# Mutations in a minibinder designed against a Streptomyces Imm1 family protein

The target is an Imm1 family immunity protein from Streptomyces anulatus, possibly a single domain of it. The site spans its N-terminal segment, part of a β-sheet, and neighboring loops and helices. All structures and binding outcomes here are computational estimates, and none has been measured.

Target sequence: MVVTNSVDVDRFITIISEREASDALIYHRQRAKHDGPVGLVPDHDMSAGVKDGWGYISYVDPDHELSTLAGDPQSPEYHGENCYHPAGSGVRIESFRSAIVEFLDTARRPRHVNWLQ

Starting binder, 93 residues: SFSFDDDVGIFPFYIVLQMIKKFMKRLEKEGEELISQYDEETQKKLKYLFRVFSDVILIKLEQEKDDLTDEELEELQEKYKEGLLEYLREQAN

Modelled complex:
């Protein structure tokens, strides 16, 4: 799906909150691409999921090593499709939404959330 | 405040075919085994490349699964895996 505004972000969050066991891959269409073994790929990767009302994000680009959010100590671990999110890496849905909206606006790793190193 | 003038592509994974799920676990294991053979700085580069290419492989397999037999899909999986692992070796040097 293509997301261009905050209403589309709300629709996305509803979709992933209603499913049983999958996360989503999120790419900003304005970022550069690499040519590689399977053709052109984005220079970044964001994985996002929701479990038990907690939002989880992993992110990588040329300026940021693969990392997950540093979230609320009460958040459980979450085994995403392609990334493990340790206990304490989940954030409230409001912060999760805000991070995705910031990524949409800037094409950069969200700065108004904290990241594990 | 924020403004919207940019597009984001989102690929939600509702149900991944069990065959593709098993392949992605094997790809992850073989990728980790290969990457672990290099020094720390090289591992950082290879982990980045592995993540961005392996997730595109997943997307491609999910898009193509309905047009392929199980045998054809298995052959494509092995081709993508060997292509990625060889690419990582080239990038490590």
């Amino acid at each position: 799906m293509v997301v261009t505004n905050s209403v589309d972000v709300d629709r996305f969050i509803t979709i992933i909150s209603e499913r049983e066991a999958s996360d989503a891959l999120i790419y900003h269409r304005q970022r550069a691409k690499h040519d590689g073994p399977v053709g052109l790929v984005p220079d970044h990767d964001m994985s996002a999921g929701v479990k038990d009302g907690w939002g989880y994000i992993s992110y990588v680009d040329p300026d940021h090593e693969l990392s997950t959010l540093a979230g609320d100590p009460q958040s459980p671990e979450y085994h995403g499709e392609n990334c493990y999110h340790p206990a304490g890496s989940g954030v409230r849905i409001e912060s999760f939404r805000s991070a995705i909206v910031e990524f949409l606006d800037t094409a950069r790793r969200p700065r108004h959330v904290n990241w594990l190193q | 405040s924020f403004s919207f003038d940019d597009d984001v592509g989102i690929f939600p994974f509702y149900i991944v075919l069990q065959m593709i799920k098993k392949f992605m676990k094997r790809l992850e294991k073989e990728g980790e085994e290969l990457i672990s053979q290099y020094d720390e700085e090289t591992q950082k580069k290879l982990k980045y490349l592995f993540r961005v290419f392996s997730d595109v492989i997943l997307i491609k397999l999910e898009q193509e699964k309905d047009d392929l037999t199980d045998e054809e899909l298995e052959e494509l999986q092995e081709k993508y895996k060997e292509g990625l692992l060889e690419y990582l070796r080239e990038q490590a040097n």

The binder engages the site mainly through a short strand, the adjoining loops and its second helix. Every mutation is in the binder. Each design is built from and compared with the reference, the best design so far.

## 1. Phe13→Glu

Phe13, just past the binder's strand, rests on target Leu25 and forms a backbone hydrogen bond with target Asp23. Glutamate is predicted to diminish binding. It holds no stable contact, and the binder shifts. A carboxylate is probably a poor partner for leucine and a nearby acid.

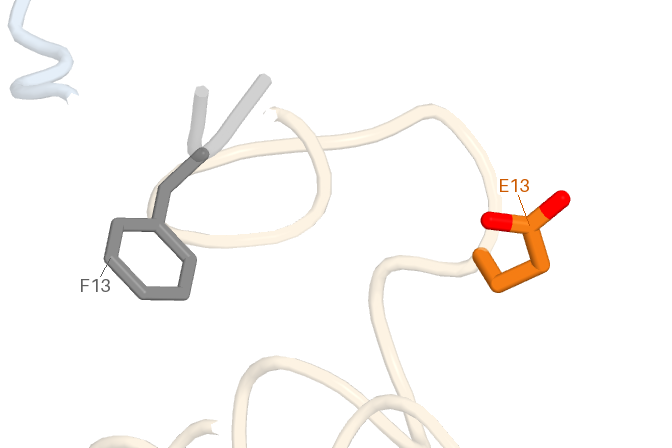
Phe13→Glu, with the old binder overlaid on the new pose, the old side chain gray and the new orange; target residues, blue in close-ups, are too distant to appear. These views use one predicted model apiece and draw its polar contacts as dashes; the text counts only contacts that most of the models share.

## 2. Ile59→Val

Ile59, in the second helix, lies against target Leu25 and Tyr27. Predicted binding is essentially unchanged with valine, and the reference stays. The shorter side chain only grazes Leu25, suggesting that the lost packing contributes little.

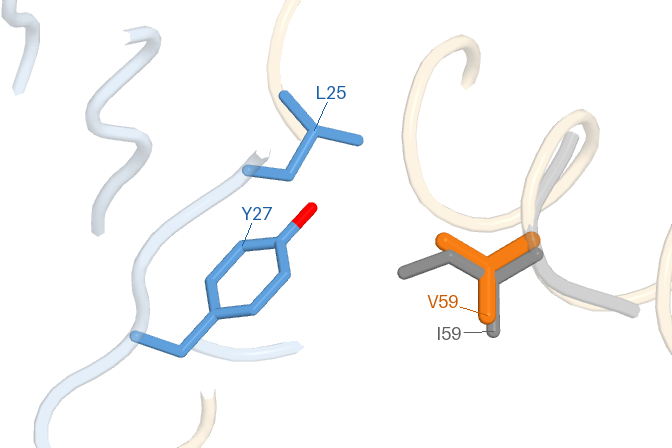
Ile59→Val with target Leu25 and Tyr27.

## 3. Lys44→Tyr

Lys44, also in the second helix, forms a salt bridge with target Glu65. Tyrosine leaves the modelled interface about as good as before and is not kept. It still leans on Glu65, so the charge pair appears dispensable.

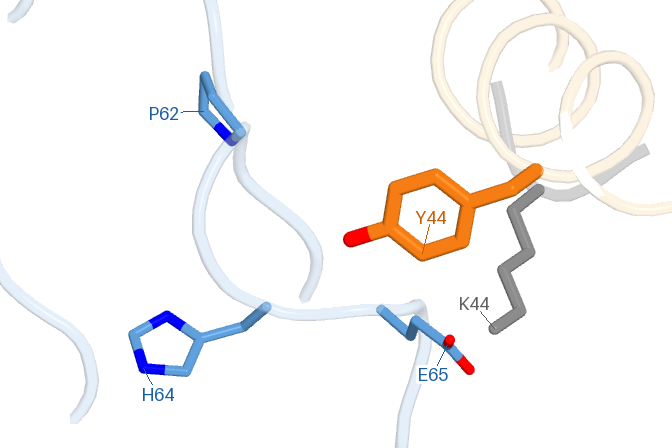
Lys44→Tyr with target Pro62, His64 and Glu65.

## 4. Tyr48→Val

From the same helix, Tyr48 contacts target His34, Asp43, Asp61 and Pro62, hydrogen-bonding to His34 and the Asp43 backbone. The modelled interface deteriorates sharply with valine, and no reliable pose emerges. Valine lacks both the ring's reach and its hydroxyl, which likely anchor the helix together.

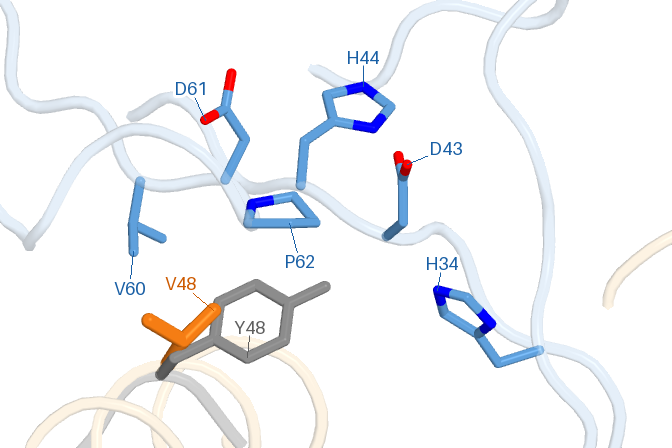
Tyr48→Val with target His34, Asp43, His44, Val60, Asp61 and Pro62.

## 5. Asp6→Glu

Asp6, in the binder's N-terminal loop, has no persistent target contact. Glutamate makes no appreciable difference to predicted binding and is not retained. It touches target Val2 and forms backbone hydrogen bonds with target Arg29, apparently without net benefit.

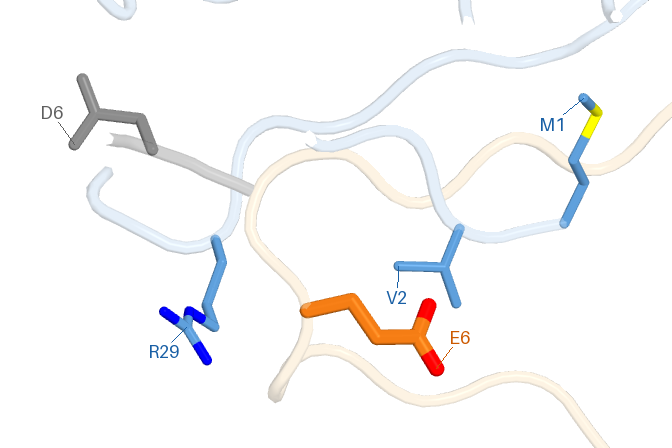
Asp6→Glu with target Met1, Val2 and Arg29, the old binder overlaid on the new pose.

## 6. Phe53→Met and Leu84→Pro

Phe53, in the second helix, covers target Gly36, Pro37, Val38 and Val41, while Leu84, in the third, just brushes Pro37. Predicted binding is far weaker for the pair, with no dependable pose. Methionine may cover this nonpolar loop poorly, or proline may disrupt the helix; the effects cannot be separated.

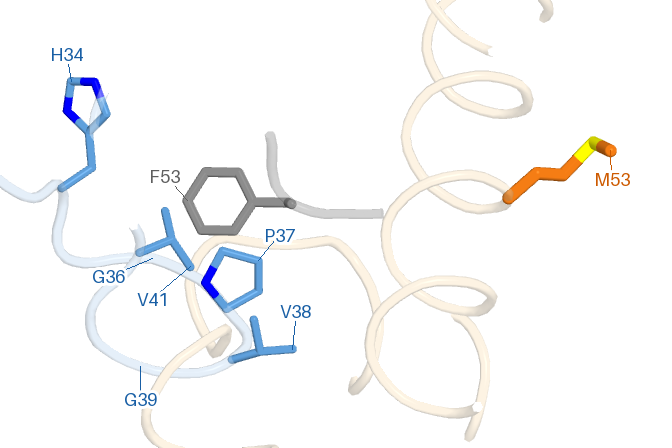
Phe53→Met near target His34, Gly36 to Gly39 and Val41, the variant overlaid on the earlier pose.

## 7. Val52→Lys

Val52, in the second helix, sits against target His44. Lysine is predicted to diminish binding greatly, and the binder cannot be placed with confidence. A long, charged side chain probably fits badly in a space suited to a small nonpolar one.

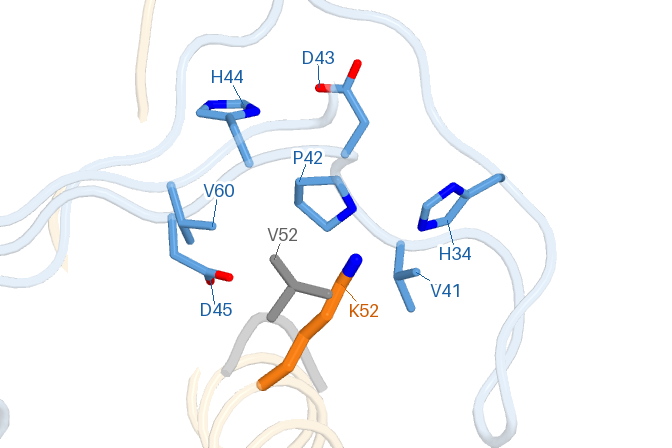
Val52→Lys with target His34, Val41 to Asp45 and Val60.

## 8. Ser3→Asn

Ser3, near the binder's N-terminus, makes no lasting contact with the target. With asparagine the modelled interface improves greatly, and this design becomes the reference. Asn3 makes no lasting contact either, so any effect is presumably indirect. Binder Phe11 now presses on target Leu25, and Phe13 on target Asp23 and Ala24, while Phe53 loses target Val38.

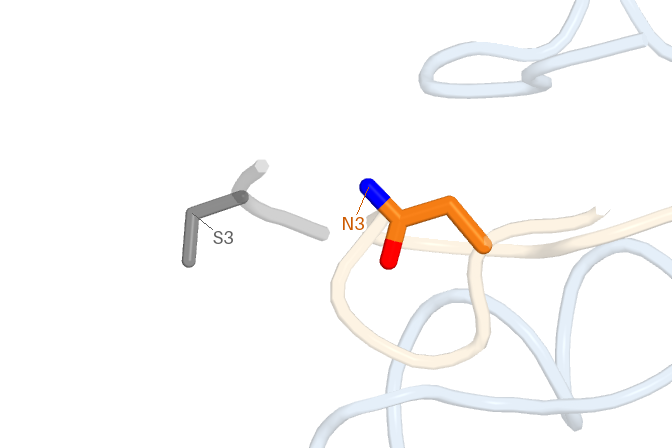
Ser3→Asn, the old binder overlaid on the new pose, with no target residue near enough to draw.

## 9. Asp7→Pro and Tyr14→Trp

These loop positions flank the binder's strand. Asp7 touches target Thr4 and forms a salt bridge and backbone hydrogen bond with target Arg29; Tyr14 lies on target Ile15 and Arg19. Together the mutations are predicted to boost binding, and both enter the reference.

Pro7 gives up the salt bridge, keeps the backbone bond and adds target Val2. Trp14 extends the old contacts to target Ile16, Ser22 and Asp23, and binder Phe53 regains target Val38. The larger ring is a plausible cause, but this design alone cannot assign credit.

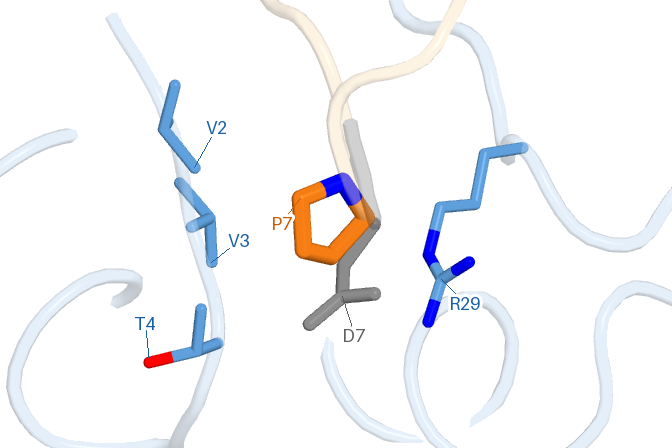
Asp7→Pro with target Val2, Val3, Thr4 and Arg29.

## 10. Pro7→Asp

Pro7 contacts target Val2, Thr4 and Arg29. Restoring aspartate leaves predicted binding about level, so the reference keeps proline. Asp7 makes the same contacts, including the backbone bond to Arg29. Because proline proves dispensable, Trp14 probably accounts for the preceding gain.

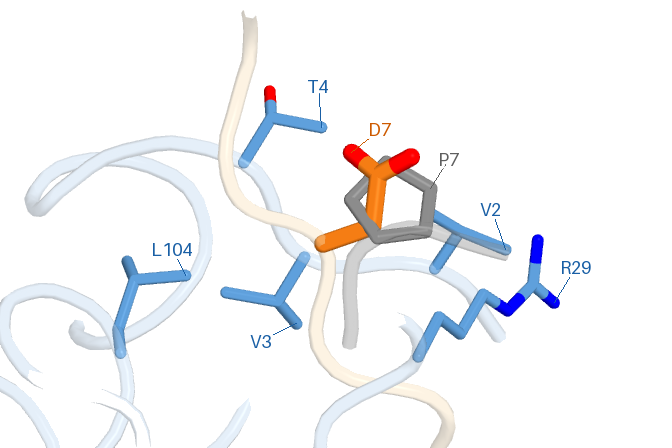
Pro7→Asp with target Val2, Val3, Thr4, Arg29 and Leu104.

## 11. Val16→Ile

Val16, in the loop after the strand, has no sustained target contact in the reference. Predicted binding is weaker with isoleucine. It also stays clear of the target, but binder Trp14 loses target Ser22. The added bulk may disturb the loop, although the contacts offer little explanation.

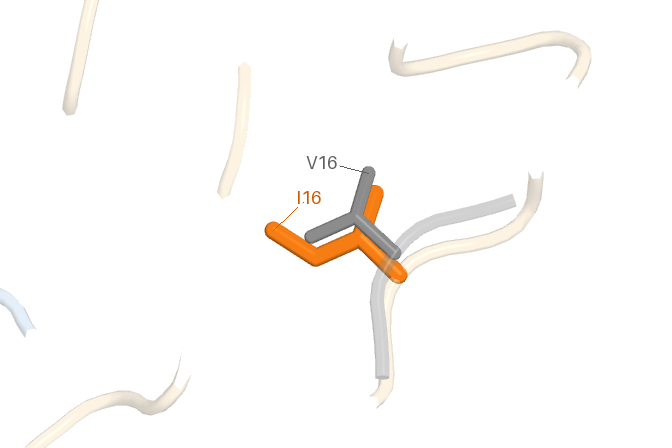
Val16→Ile, with no target residue near enough to draw.

## 12. Pro12→Ile

Pro12 ends the binder's strand and lightly touches target Asp23 and Ala24. The modelled interface deteriorates with isoleucine.

The strand slips by two residues: Ile12 bonds to the backbone of target Met1 and nestles against target Val3, Phe12 and Ile26, taking over the role of binder Ile10. Ile10 in turn replaces binder Val8 opposite target Val3. Proline, which has no backbone NH to donate, probably discourages this alternative pairing.

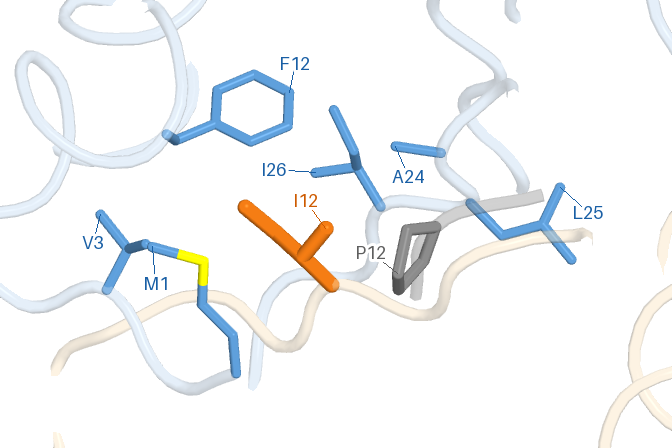
Pro12→Ile with target Met1, Val3, Phe12 and Ala24 to Ile26, the old binder overlaid on the new pose.

## 13. Pro7→Asp and Pro12→Ile

In the reference, Pro7 meets target Val2, Thr4 and Arg29, and Pro12 skims target Asp23 and Ala24. Replacing both is predicted to diminish binding. The strand slips again, with Ile12 bonded to target Met1 and Asp7 only brushing target Arg29 and Gln30. Given the single mutations, Ile12 is the likely cause.

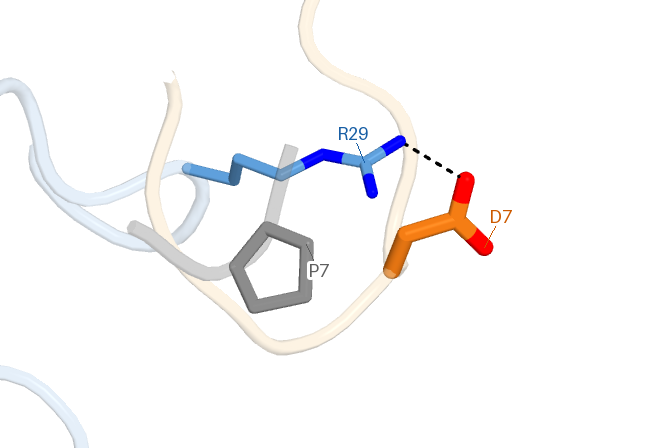
Pro7→Asp with target Arg29, the old binder overlaid on the new pose.

## 14. Asp55→Tyr

Asp55, in the second helix, touches target Leu25, hydrogen-bonds to target Asn82 and sits close to the like-charged target Asp45. Tyrosine makes predicted binding much weaker. It keeps these partners, removes the like-charge pairing and adds a bond to the Asn82 backbone, so the contacts do not explain the loss. Its bulk may displace binder Arg51, which loses target Leu66.

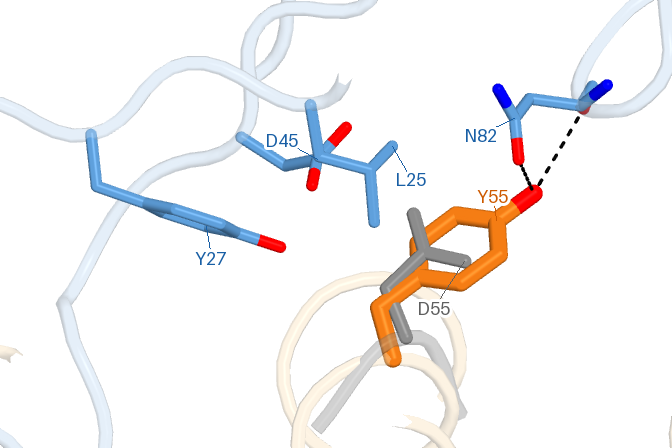
Asp55→Tyr with target Leu25, Tyr27, Asp45 and Asn82.

## 15. Phe4→Leu and Pro7→Glu

In the N-terminal loop, Phe4 rests on target Tyr27 and Pro42, and Pro7 on target Val2, Thr4 and Arg29. The modelled interface is comparable after both mutations, and neither is kept. Leu4 loses its hold on the target, while Glu7 keeps proline's contacts and adds a salt bridge to Arg29. The effects may be small or may cancel.

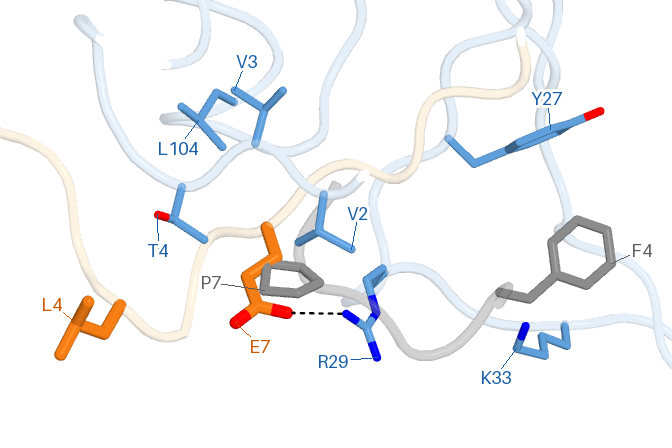
Phe4→Leu and Pro7→Glu with target Val2 to Thr4, Tyr27, Arg29, Lys33 and Leu104.

## 16. Leu17→Pro

Leu17, in the loop after the strand, makes no stable target contact. Predicted binding is stronger with proline, which joins the reference. Pro17 also stays off the target, but binder Phe53 gains target Asp35 and binder Tyr87 gains target Gly36. Proline may stiffen the loop, though local contacts do not account for the gain.

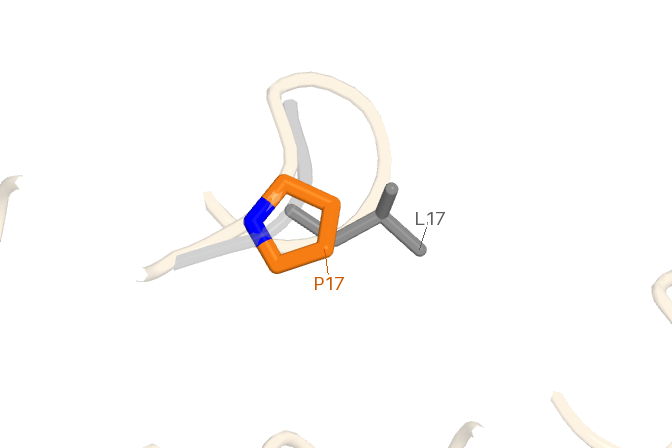
Leu17→Pro, with no target residue near enough to draw.

## 17. Arg51→Lys and Val52→Glu

In the second helix, Arg51 forms a salt bridge with target Asp45, hydrogen-bonds to target Ser58 and contacts target Val60 and Leu66. Val52 adjoins target His44. The modelled interface deteriorates severely with the two mutations.

Lys51 loses the salt bridge and bonds instead to target Ser47 and Asn82. Glu52 bonds to target His34 and the His44 backbone but lies against the acidic target Asp43. Either mutation could be responsible, though both designs with a charge at position 52 fare poorly.

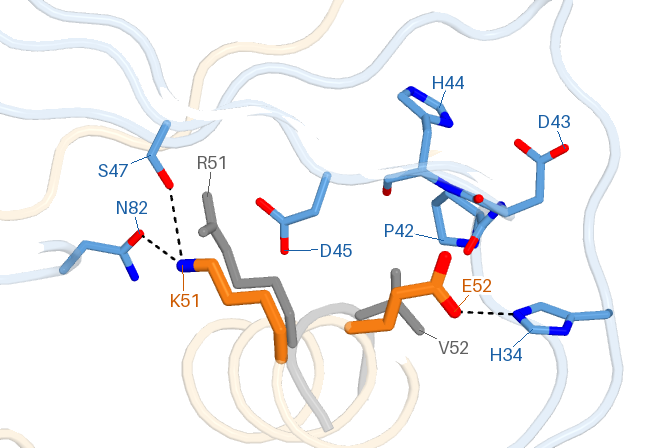
Arg51→Lys and Val52→Glu with target His34, Pro42 to Asp45, Ser47 and Asn82.

## The final design and what the target favors

The best design is design 16, carrying Ser3→Asn, Asp7→Pro, Tyr14→Trp and Leu17→Pro. Its modelled interface is confident, and predicted binding is far stronger than at the start.

Final binder: SFNFDDPVGIFPFWIVPQMIKKFMKRLEKEGEELISQYDEETQKKLKYLFRVFSDVILIKLEQEKDDLTDEELEELQEKYKEGLLEYLREQAN

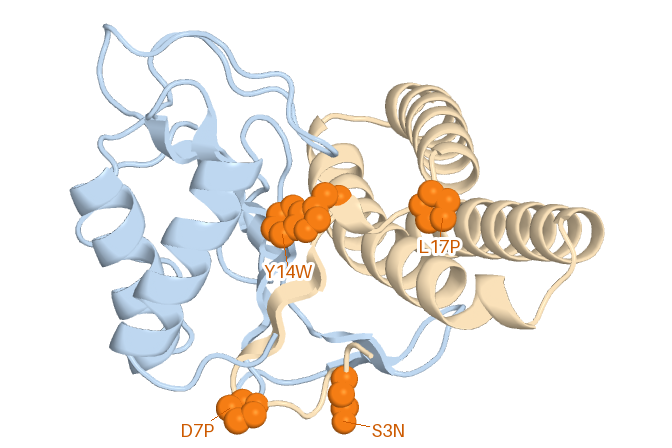
The final complex, with the target pale blue, the binder pale orange and side chains that differ from the start as orange spheres.

The predictions favor a binder strand paired with the target's N-terminus and Leu25–Tyr27 segment, with nonpolar Val8 and Ile10 against the target and Pro12 apparently fixing the register. Beyond it, they favor the ring of Phe13 on target Leu25 and a large aromatic at position 14, reaching target Ile15, Ile16 and Arg19. Asn3 and Pro17 help without direct contact.

On the binder's second helix, the models prefer a hydrogen-bonding aromatic at 48, a small nonpolar residue at 52 and the compact aspartate at 55. Arg51 against target Asp45 and Phe53 over the target's Gly36–Val41 loop look worth keeping, although neither was mutated alone. Positions 6, 7, 44 and 59 tolerate the substitutions tried.

The predictions argue against an acid at 13, isoleucine at 12 or 16, valine at 48, charge at 52 and a bulky ring at 55, even where the substitution adds contacts.